# Fitting a nanobody to an aminoglycoside phosphotransferase

How does a binder engage a helical surface where arginines mingle with acidic and nonpolar residues? Charged groups give up water when buried, so a close fit has to repay that cost. The target here is an aminoglycoside phosphotransferase from Streptosporangiaceae, and the binder is a nanobody (VHH).

Target sequence: MNKAVFDEVSVLWAEHMGLTFPDGLRGVEIHGEPVAYLDFCMAGPLTSYVGSRRGVLDPDQLQTVRECARDLRALLPRVHRRENRAYVARLLRIADLIIGDATDQESSL

Starting nanobody: EVQLVESGGGVVQPGGSLRLSCAASGFTVSRAYLYWYRQAAGIERELIASIFTLGTTEYVDSVKGRFTISRDNSENTMYLQMNSLRAEDTGLYYCAAEDLGGGGSDDELQQYWGQGTLVTVSS

In silico complex, binder last:
Amino acid sequence: MNKAVFDEVSVLWAEHMGLTFPDGLRGVEIHGEPVAYLDFCMAGPLTSYVGSRRGVLDPDQLQTVRECARDLRALLPRVHRRENRAYVARLLRIADLIIGDATDQESSL
Amino acid sequence: EVQLVESGGGVVQPGGSLRLSCAASGFTVSRAYLYWYRQAAGIERELIASIFTLGTTEYVDSVKGRFTISRDNSENTMYLQMNSLRAEDTGLYYCAAEDLGGGGSDDELQQYWGQGTLVTVSS
């Protein structure tokens, strides 16, 4: 576990949980899924990552995060209002930090 | 103070190549999402290329296979390699960055723009 990454993810996730889902993203879909589902799908992996204080995900949870990141990157060009964009970009940054940490751990084995 | 300074624009014939540079100061490019936009006369700016913190890139269809976004973290600089240029690629090219910082929700998404560099593709 990279402590600096874990700490940053923990802060960003707590901040994200304090936000209201933006009205401008209601009903928006990417790859056939509502944007709200991406938010929901991230909640399980993030709760495990942060709540257990392990900073490690099992392969299925990591795959979920990778898939969410792909969808979030595809969504960003379509999001223009500052509040909506910040919401999506924060969630993508959380995903990117976790993926980067997982990749580094694999390299060190 | 944050600055993004584009360079490398110019006049080129169809089929030619140009490399644009975007030198950043006041933030670290490796922590930011980085973009190139272009704007032809009389129309809205168009996002054409993105590079994310993990190095993943995205392109709009009209430039895919011809343009390559990249960055050099040691020089704090982003690049756009433009090959097989067409008349339709003529426009003002802007670099942009989004830096969410290291944390707090009190920081809005910080969005920075360059002043633009002109690319003219003409015979």

All structures and shifts in binding come from computation, and none has been checked by experiment. Residues are numbered sequentially along each chain, without an antibody numbering scheme. Each trial mutates the template, meaning the best design so far, and is compared with it.

## 1. Ser105Arg

Q: Ser105, in the binder's CDR3 loop, has no steady contact with the target. What does an arginine do here?

A: Predicted binding is about the same, and the template stays. Arg105 only grazes the target's Glu15 and Arg90, probably too lightly to matter.

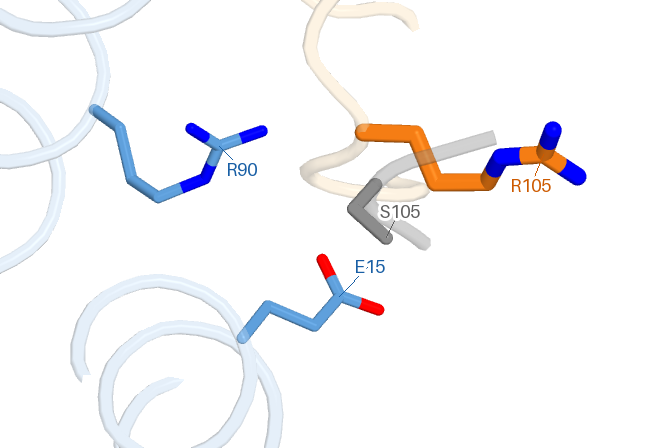
Ser105Arg near Glu15 and Arg90, with the old side chain gray, the new one orange and target residues blue. Each close-up shows one of several predicted models, with close polar atoms joined by dashes; the text follows the consensus of the predictions, so the two can differ.

## 2. Glu108Asp

Q: Glu108 in CDR3 forms a salt bridge with target Arg82. What follows from shortening it to aspartate?

A: The variant scores level with the template and is not kept. Asp108 pairs with target Arg90 instead, apparently trading one salt bridge for another of similar worth.

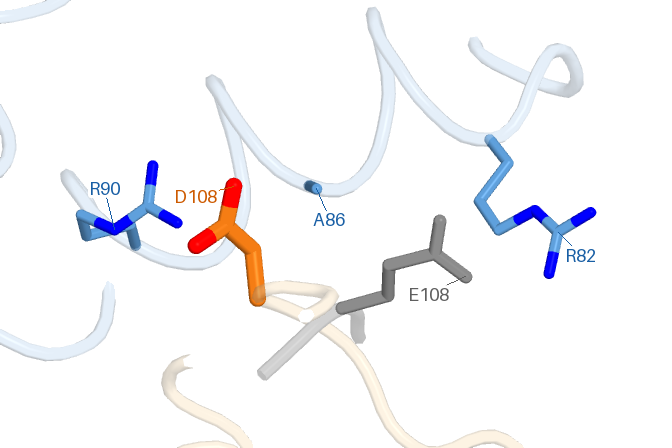
Glu108Asp with target Arg82, Ala86 and Arg90.

## 3. Glu98Asp

Q: Glu98 in CDR3 lies against target Arg85 and forms a salt bridge with it. How does aspartate compare?

A: It is predicted to strengthen binding and enters the template. Asp98 keeps both contacts, while binder Glu58 gains a salt bridge to target Arg73. The shorter acid may let the nanobody settle differently.

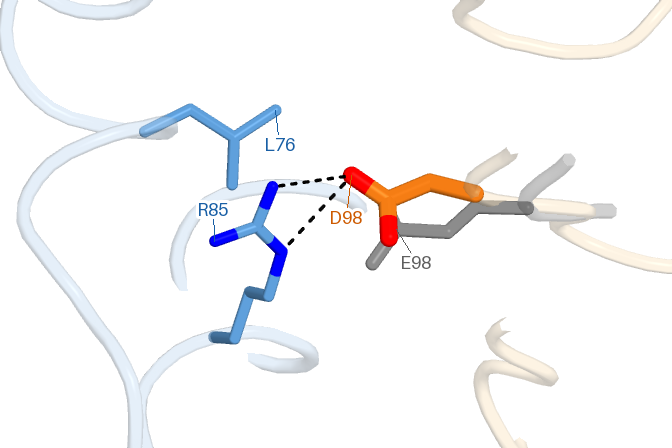
Glu98Asp beside target Leu76 and Arg85.

## 4. Glu108Asn

Q: In the current template, binder Glu108 only brushes target Arg82. Does neutral asparagine change anything?

A: Predicted binding hardly moves, so the template keeps glutamate. Asn108 makes the same glancing contact, which suggests that this charge contributes little.

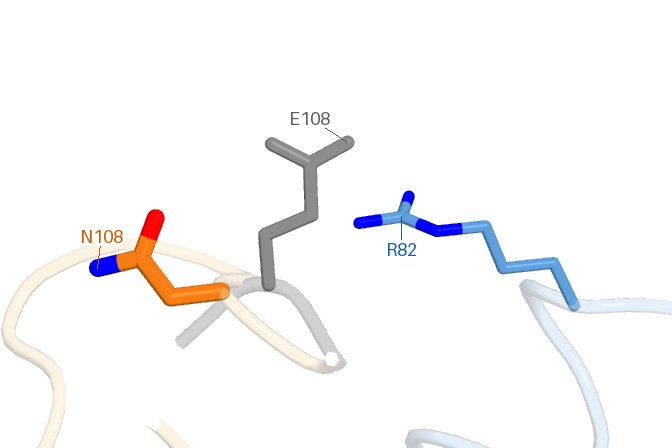
Glu108Asn near target Arg82.

## 5. Phe52Tyr and Gln111Glu

Q: Phe52 in CDR2 rests on target Arg73 and Leu92, while Gln111 in CDR3 skims target Arg82 and Arg85. How do tyrosine and glutamate fare in their places?

A: The pair scores below the template and is dropped. Tyr52 retains the packing and adds a hydrogen bond to the Arg73 backbone, while Glu111 still only skims its two arginines. Burying a hydroxyl may cost more than the bond repays, but this trial does not separate the mutations.

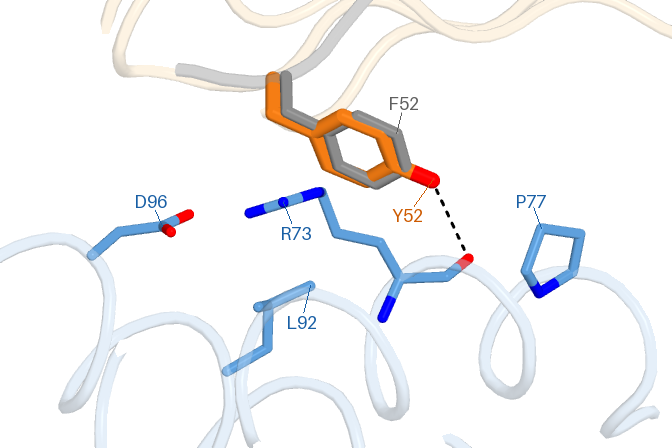
Phe52Tyr among target Arg73, Pro77, Leu92 and Asp96.

## 6. Leu109Asn

Q: Leu109 in CDR3 sits against target Arg85, Ala86 and Ala89, and its backbone hydrogen-bonds to target Arg82. What happens with asparagine, similar in size but polar?

A: It is predicted to weaken binding greatly, and leucine stays. The variant cannot be placed reliably on the target, so its contacts are unknown. An amide is plausibly a poor match for the alanines' methyl groups.

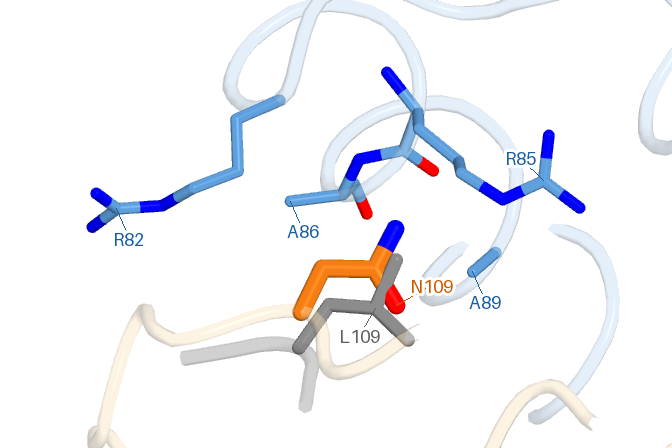
Leu109Asn with target Arg82, Arg85, Ala86 and Ala89.

## 7. Leu54Phe

Q: Leu54 in CDR2 nestles against target Asp96 and Ile99. What is the effect of an aromatic ring?

A: This variant scores below the template, which stands. Phe54 touches target Asp96, Leu97 and Gly100 but leaves Ile99, and binder Asp98 stops packing against target Arg85. The ring seems to fit poorly where leucine sits.

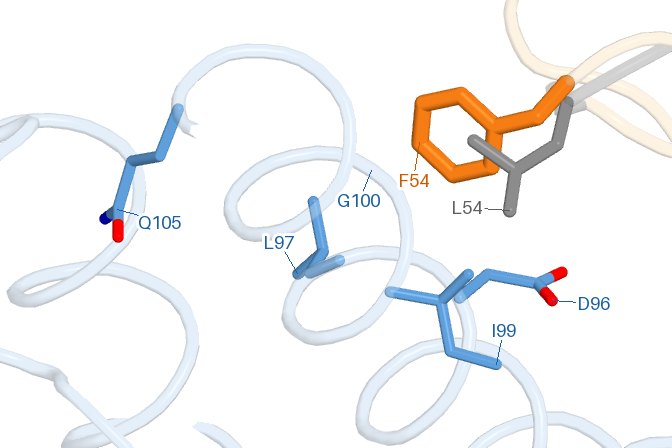
Leu54Phe with target Asp96, Leu97, Ile99 and Gly100.

## 8. Thr56Val

Q: Thr56 in CDR2 leans on target Arg73. What if valine replaces its hydroxyl with a methyl group?

A: The variant scores above the template and succeeds it. Val56 still leans on Arg73, although binder Glu58 loses its salt bridge to that residue. A nonpolar side chain probably suits the arginine's hydrocarbon stem better.

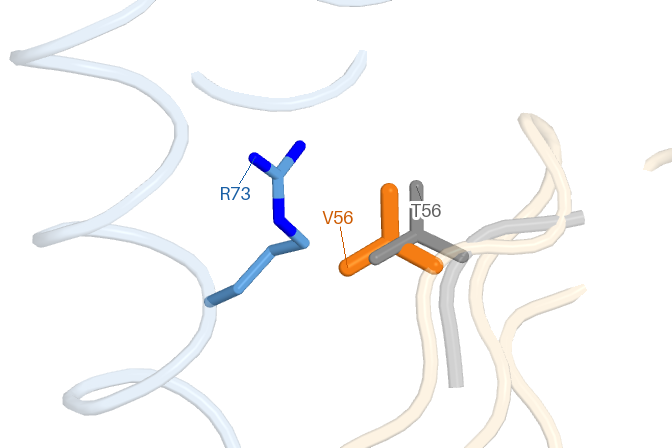
Thr56Val beside target Arg73.

## 9. Asp98Thr

Q: Binder Asp98 meets target Arg85 through packing and a salt bridge. How does threonine perform?

A: Weaker binding is predicted, so aspartate remains. Thr98 offers Arg85 only a hydrogen bond, and the lost charge pairing is a likely cause. CDR3 contacts also shift: among other changes, Leu109 exchanges target Arg82 and Arg85 for Ala89.

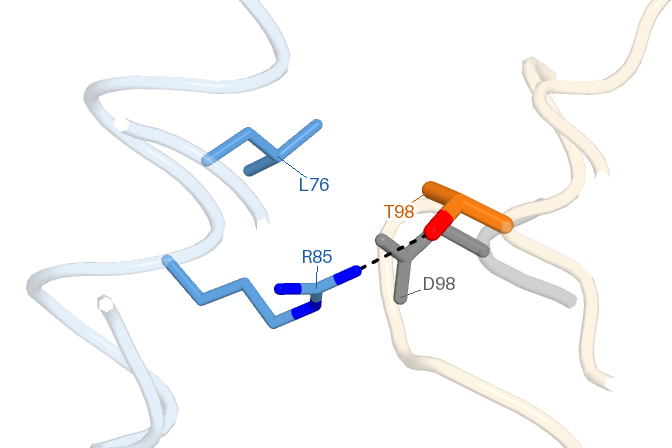
Asp98Thr with target Leu76 and Arg85.

## 10. Leu54Met

Q: Binder Leu54 touches target Asp96 and Ile99. What does flexible, unbranched methionine do there?

A: It is predicted to weaken binding and is set aside. Met54 reaches target Asp96 and Gly100 but, like phenylalanine, misses Ile99. Being hydrophobic appears insufficient without the matching shape.

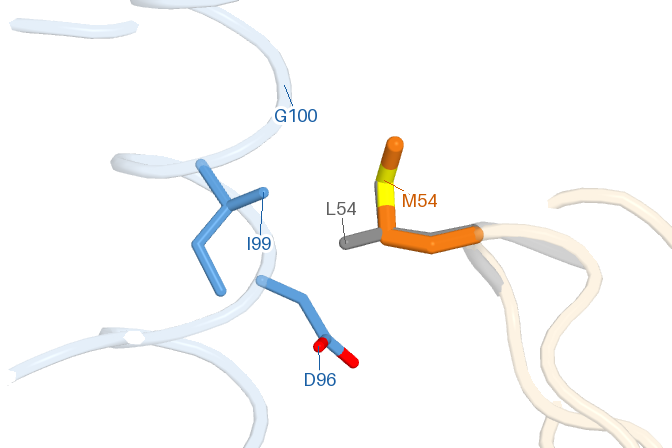
Leu54Met near target Asp96, Ile99 and Gly100.

## 11. Leu54Val

Q: Valine is branched like leucine but one carbon shorter. How does it compare with binder Leu54 against target Asp96 and Ile99?

A: Valine scores below the template, which keeps leucine. Val54 touches only Asp96, suggesting that it is too short to reach Ile99. Binder Thr53 also loses its hydrogen bond to Asp96, and binder Asp98 its packing against target Arg85.

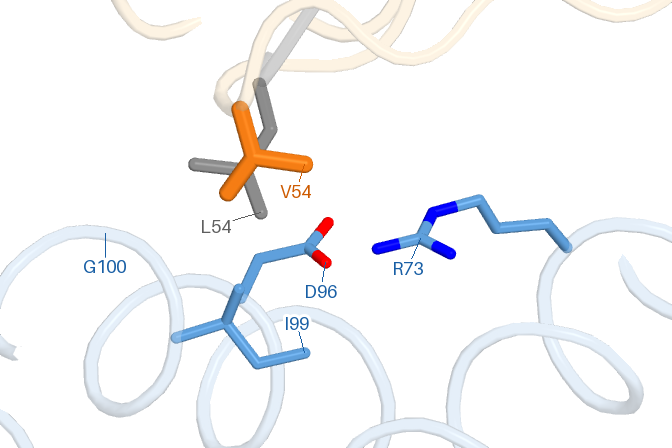
Leu54Val with target Arg73, Asp96, Ile99 and Gly100.

## 12. Glu58Gln and Asp98Trp

Q: Glu58 in CDR2 rests against target Arg73, and binder Asp98 packs and pairs with target Arg85. What comes of replacing these acids with glutamine and tryptophan?

A: The variant scores far below the template and is discarded. No dependable bound structure emerges. Putting a bulky ring in place of the Arg85 salt bridge is a plausible cause, though neither mutation is tested alone.

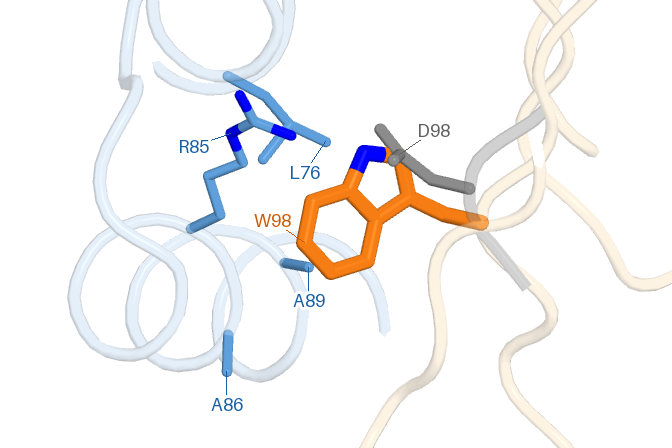
Asp98Trp with target Leu76, Arg85, Ala86 and Ala89.

## 13. Leu109Val

Q: Binder Leu109 now lies on target Arg85 and Ala86, with a backbone hydrogen bond to target Arg82. What does the smaller valine do?

A: The mutation is predicted to weaken binding, leaving the template unchanged. Val109 contacts target Ala86 and Ala89 but neither arginine, so leucine's reach probably matters alongside its nonpolar character.

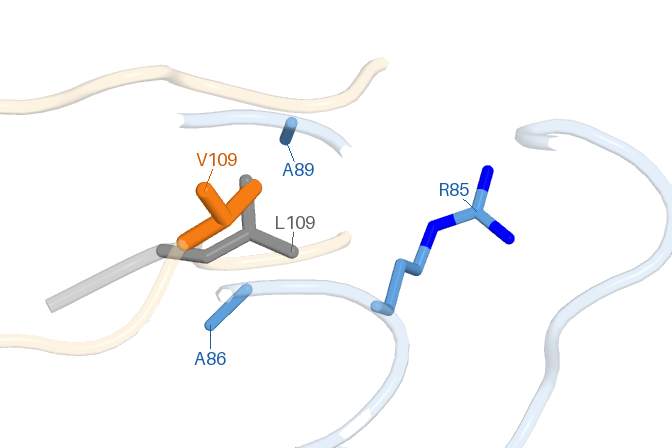
Leu109Val beside target Arg85, Ala86 and Ala89.

## 14. Leu54Gly and Glu58Ala

Q: Binder Leu54 covers target Asp96 and Ile99, and binder Glu58 touches target Arg73. What happens when both side chains are cut back?

A: Predicted binding weakens sharply, and neither mutation is kept. Both positions lose steady contact with the target, although binder Gln111 gains packing against target Arg85. The other position 54 variants suggest that losing leucine contributes, but its share is unknown.

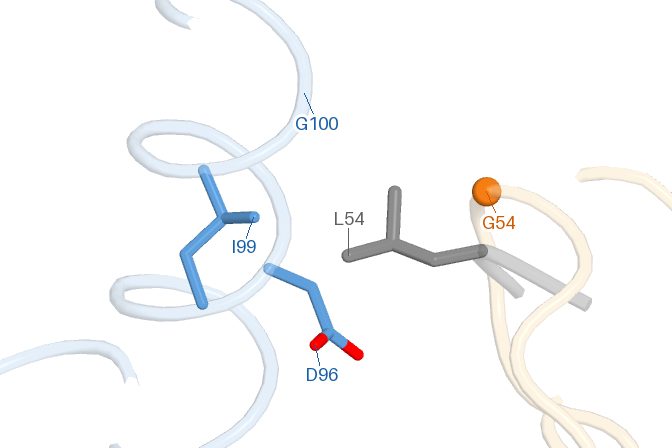
Leu54Gly with target Asp96, Ile99 and Gly100.

## 15. Gln111Glu

Q: Binder Gln111 lightly touches target His80 and Arg85. What does glutamate do as a single mutation?

A: It scores about even with the template and is not adopted. Glu111 packs against Arg85 and forms a salt bridge with it. The gain may be offset by the cost of shedding water, or limited because binder Asp98 already pairs with that arginine.

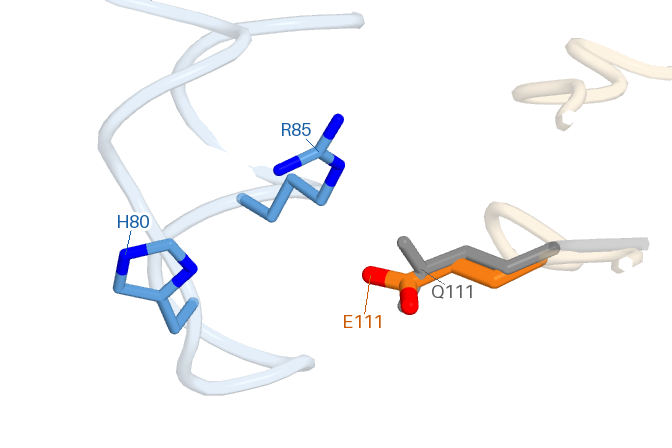
Gln111Glu near target His80 and Arg85.

## 16. Arg31Lys

Q: Arg31 in CDR1 sits close to another positive charge, target Arg93. Does lysine make a difference?

A: No clear change in binding is predicted, and arginine stays. Lys31 has no lasting target contact, so any repulsion it relieves is probably minor.

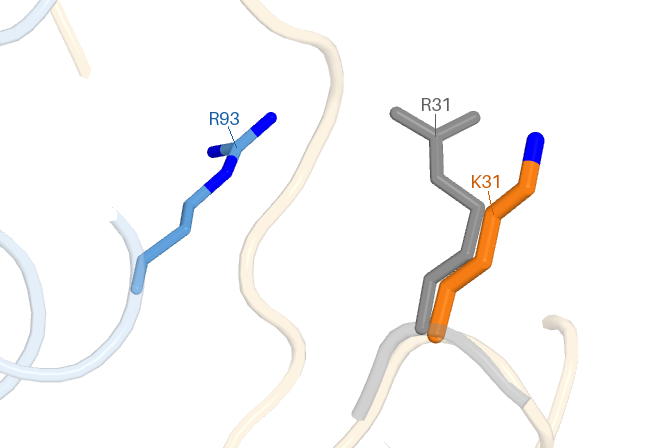
Arg31Lys near target Arg93.

## 17. Asp106Leu and Glu108Asn

Q: In CDR3, Asp106 has no steady target contact and Glu108 only grazes target Arg82. How does the binder fare with leucine and asparagine there?

A: The pair is predicted to strengthen binding greatly, and both join the template. Leu106 packs against target Leu12, Ala89 and Arg90, while its backbone hydrogen-bonds to target Glu15 and Arg90. Binder Ser105 gains a hydrogen bond to Glu15 and binder Asp107 a salt bridge to Arg90, though some other CDR3 contacts lapse.

Asn108 still only grazes Arg82 and makes little difference alone in trial 4. Leu106 is therefore the likely driver, perhaps anchoring the loop on a nonpolar patch.

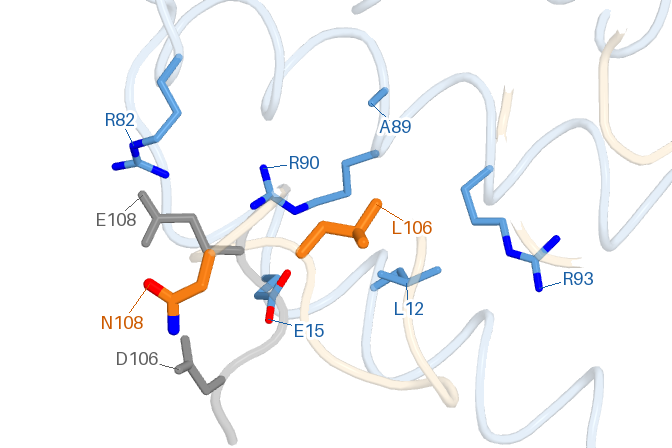
Asp106Leu and Glu108Asn, with the old binder laid onto the new pose, near target Leu12, Glu15, Arg82, Ala89 and Arg90.

## 18. Leu109Glu

Q: Binder Leu109 rests on target Arg85 and Ala86. What does a negative charge do beside that arginine?

A: Glutamate scores far below the template, so leucine is retained. Glu109 touches only Ala86 and forms no salt bridge, while binder Leu106 and Asp107 lose their polar bonds to target Arg90. An unpaired charge on this patch probably unsettles the loop.

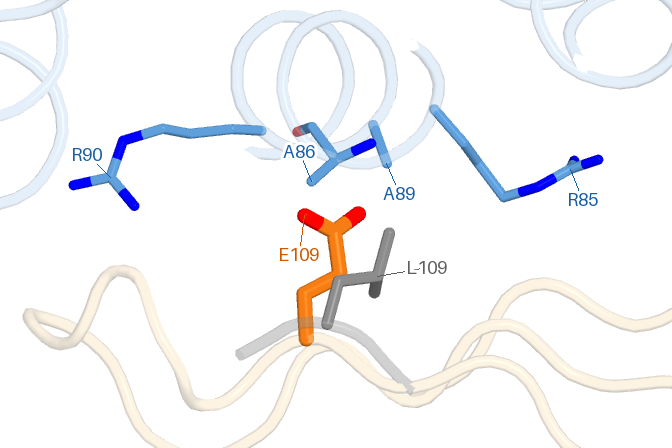
Leu109Glu with target Arg85, Ala86, Ala89 and Arg90.

## 19. Thr53Asp

Q: Thr53 in CDR2 hydrogen-bonds to target Asp96. How does aspartate fare in its place?

A: It is predicted to weaken binding and is not kept. Asp53 gains a salt bridge to target Arg93 but presses against the similarly charged Asp96, and binder Glu58 loses its packing against target Arg73. Repulsion between the acids likely outweighs the new pairing.

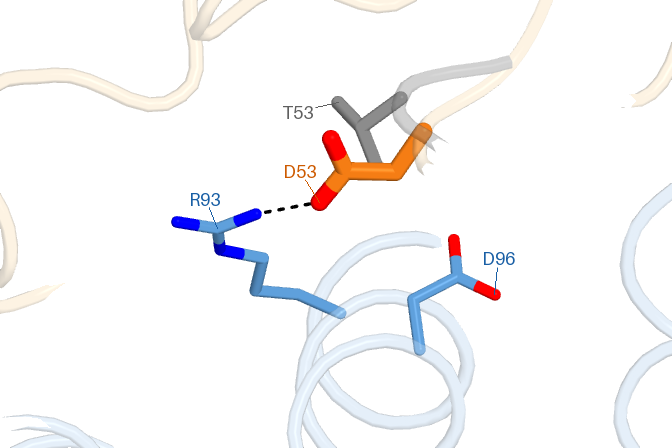
Thr53Asp beside target Arg93 and Asp96.

## What this target wants from a binder

The best design overall comes from trial 17. It carries Thr56Val, Glu98Asp, Asp106Leu and Glu108Asn, scores far above the start, and has a confidently predicted interface.

Final nanobody: EVQLVESGGGVVQPGGSLRLSCAASGFTVSRAYLYWYRQAAGIERELIASIFTLGVTEYVDSVKGRFTISRDNSENTMYLQMNSLRAEDTGLYYCAADDLGGGGSLDNLQQYWGQGTLVTVSS

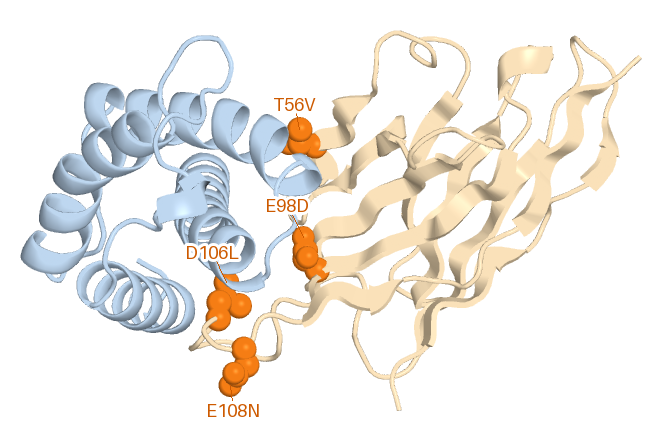
The whole final complex, with the target pale blue, the binder pale orange and side chains that differ from the start as orange spheres.

The predictions favor well-fitted nonpolar side chains, despite the target's many charges. Three binder leucines stand out: Leu54 on target Asp96 and Ile99, Leu109 on target Arg85 and Ala86, and Leu106 on target Leu12, Ala89 and Arg90. Against target Arg73, valine is preferred to threonine at binder position 56, with Phe52 alongside. Binder Tyr33, Tyr35, Tyr37, Leu47 and Leu100 also line the modelled interface, but their preferences are untested.

Among polar contacts, the predictions favor a short acid at binder position 98, paired with target Arg85, and neutral threonine at position 53, facing target Asp96. The substitutions tried singly at binder positions 31, 105, 108 and 111 matter little.

The predictions disfavor reshaping Leu54, making Leu109 shorter or polar, removing the acid at 98, and setting an acid against target Asp96. A new salt bridge alone is no assurance of stronger predicted binding on this surface.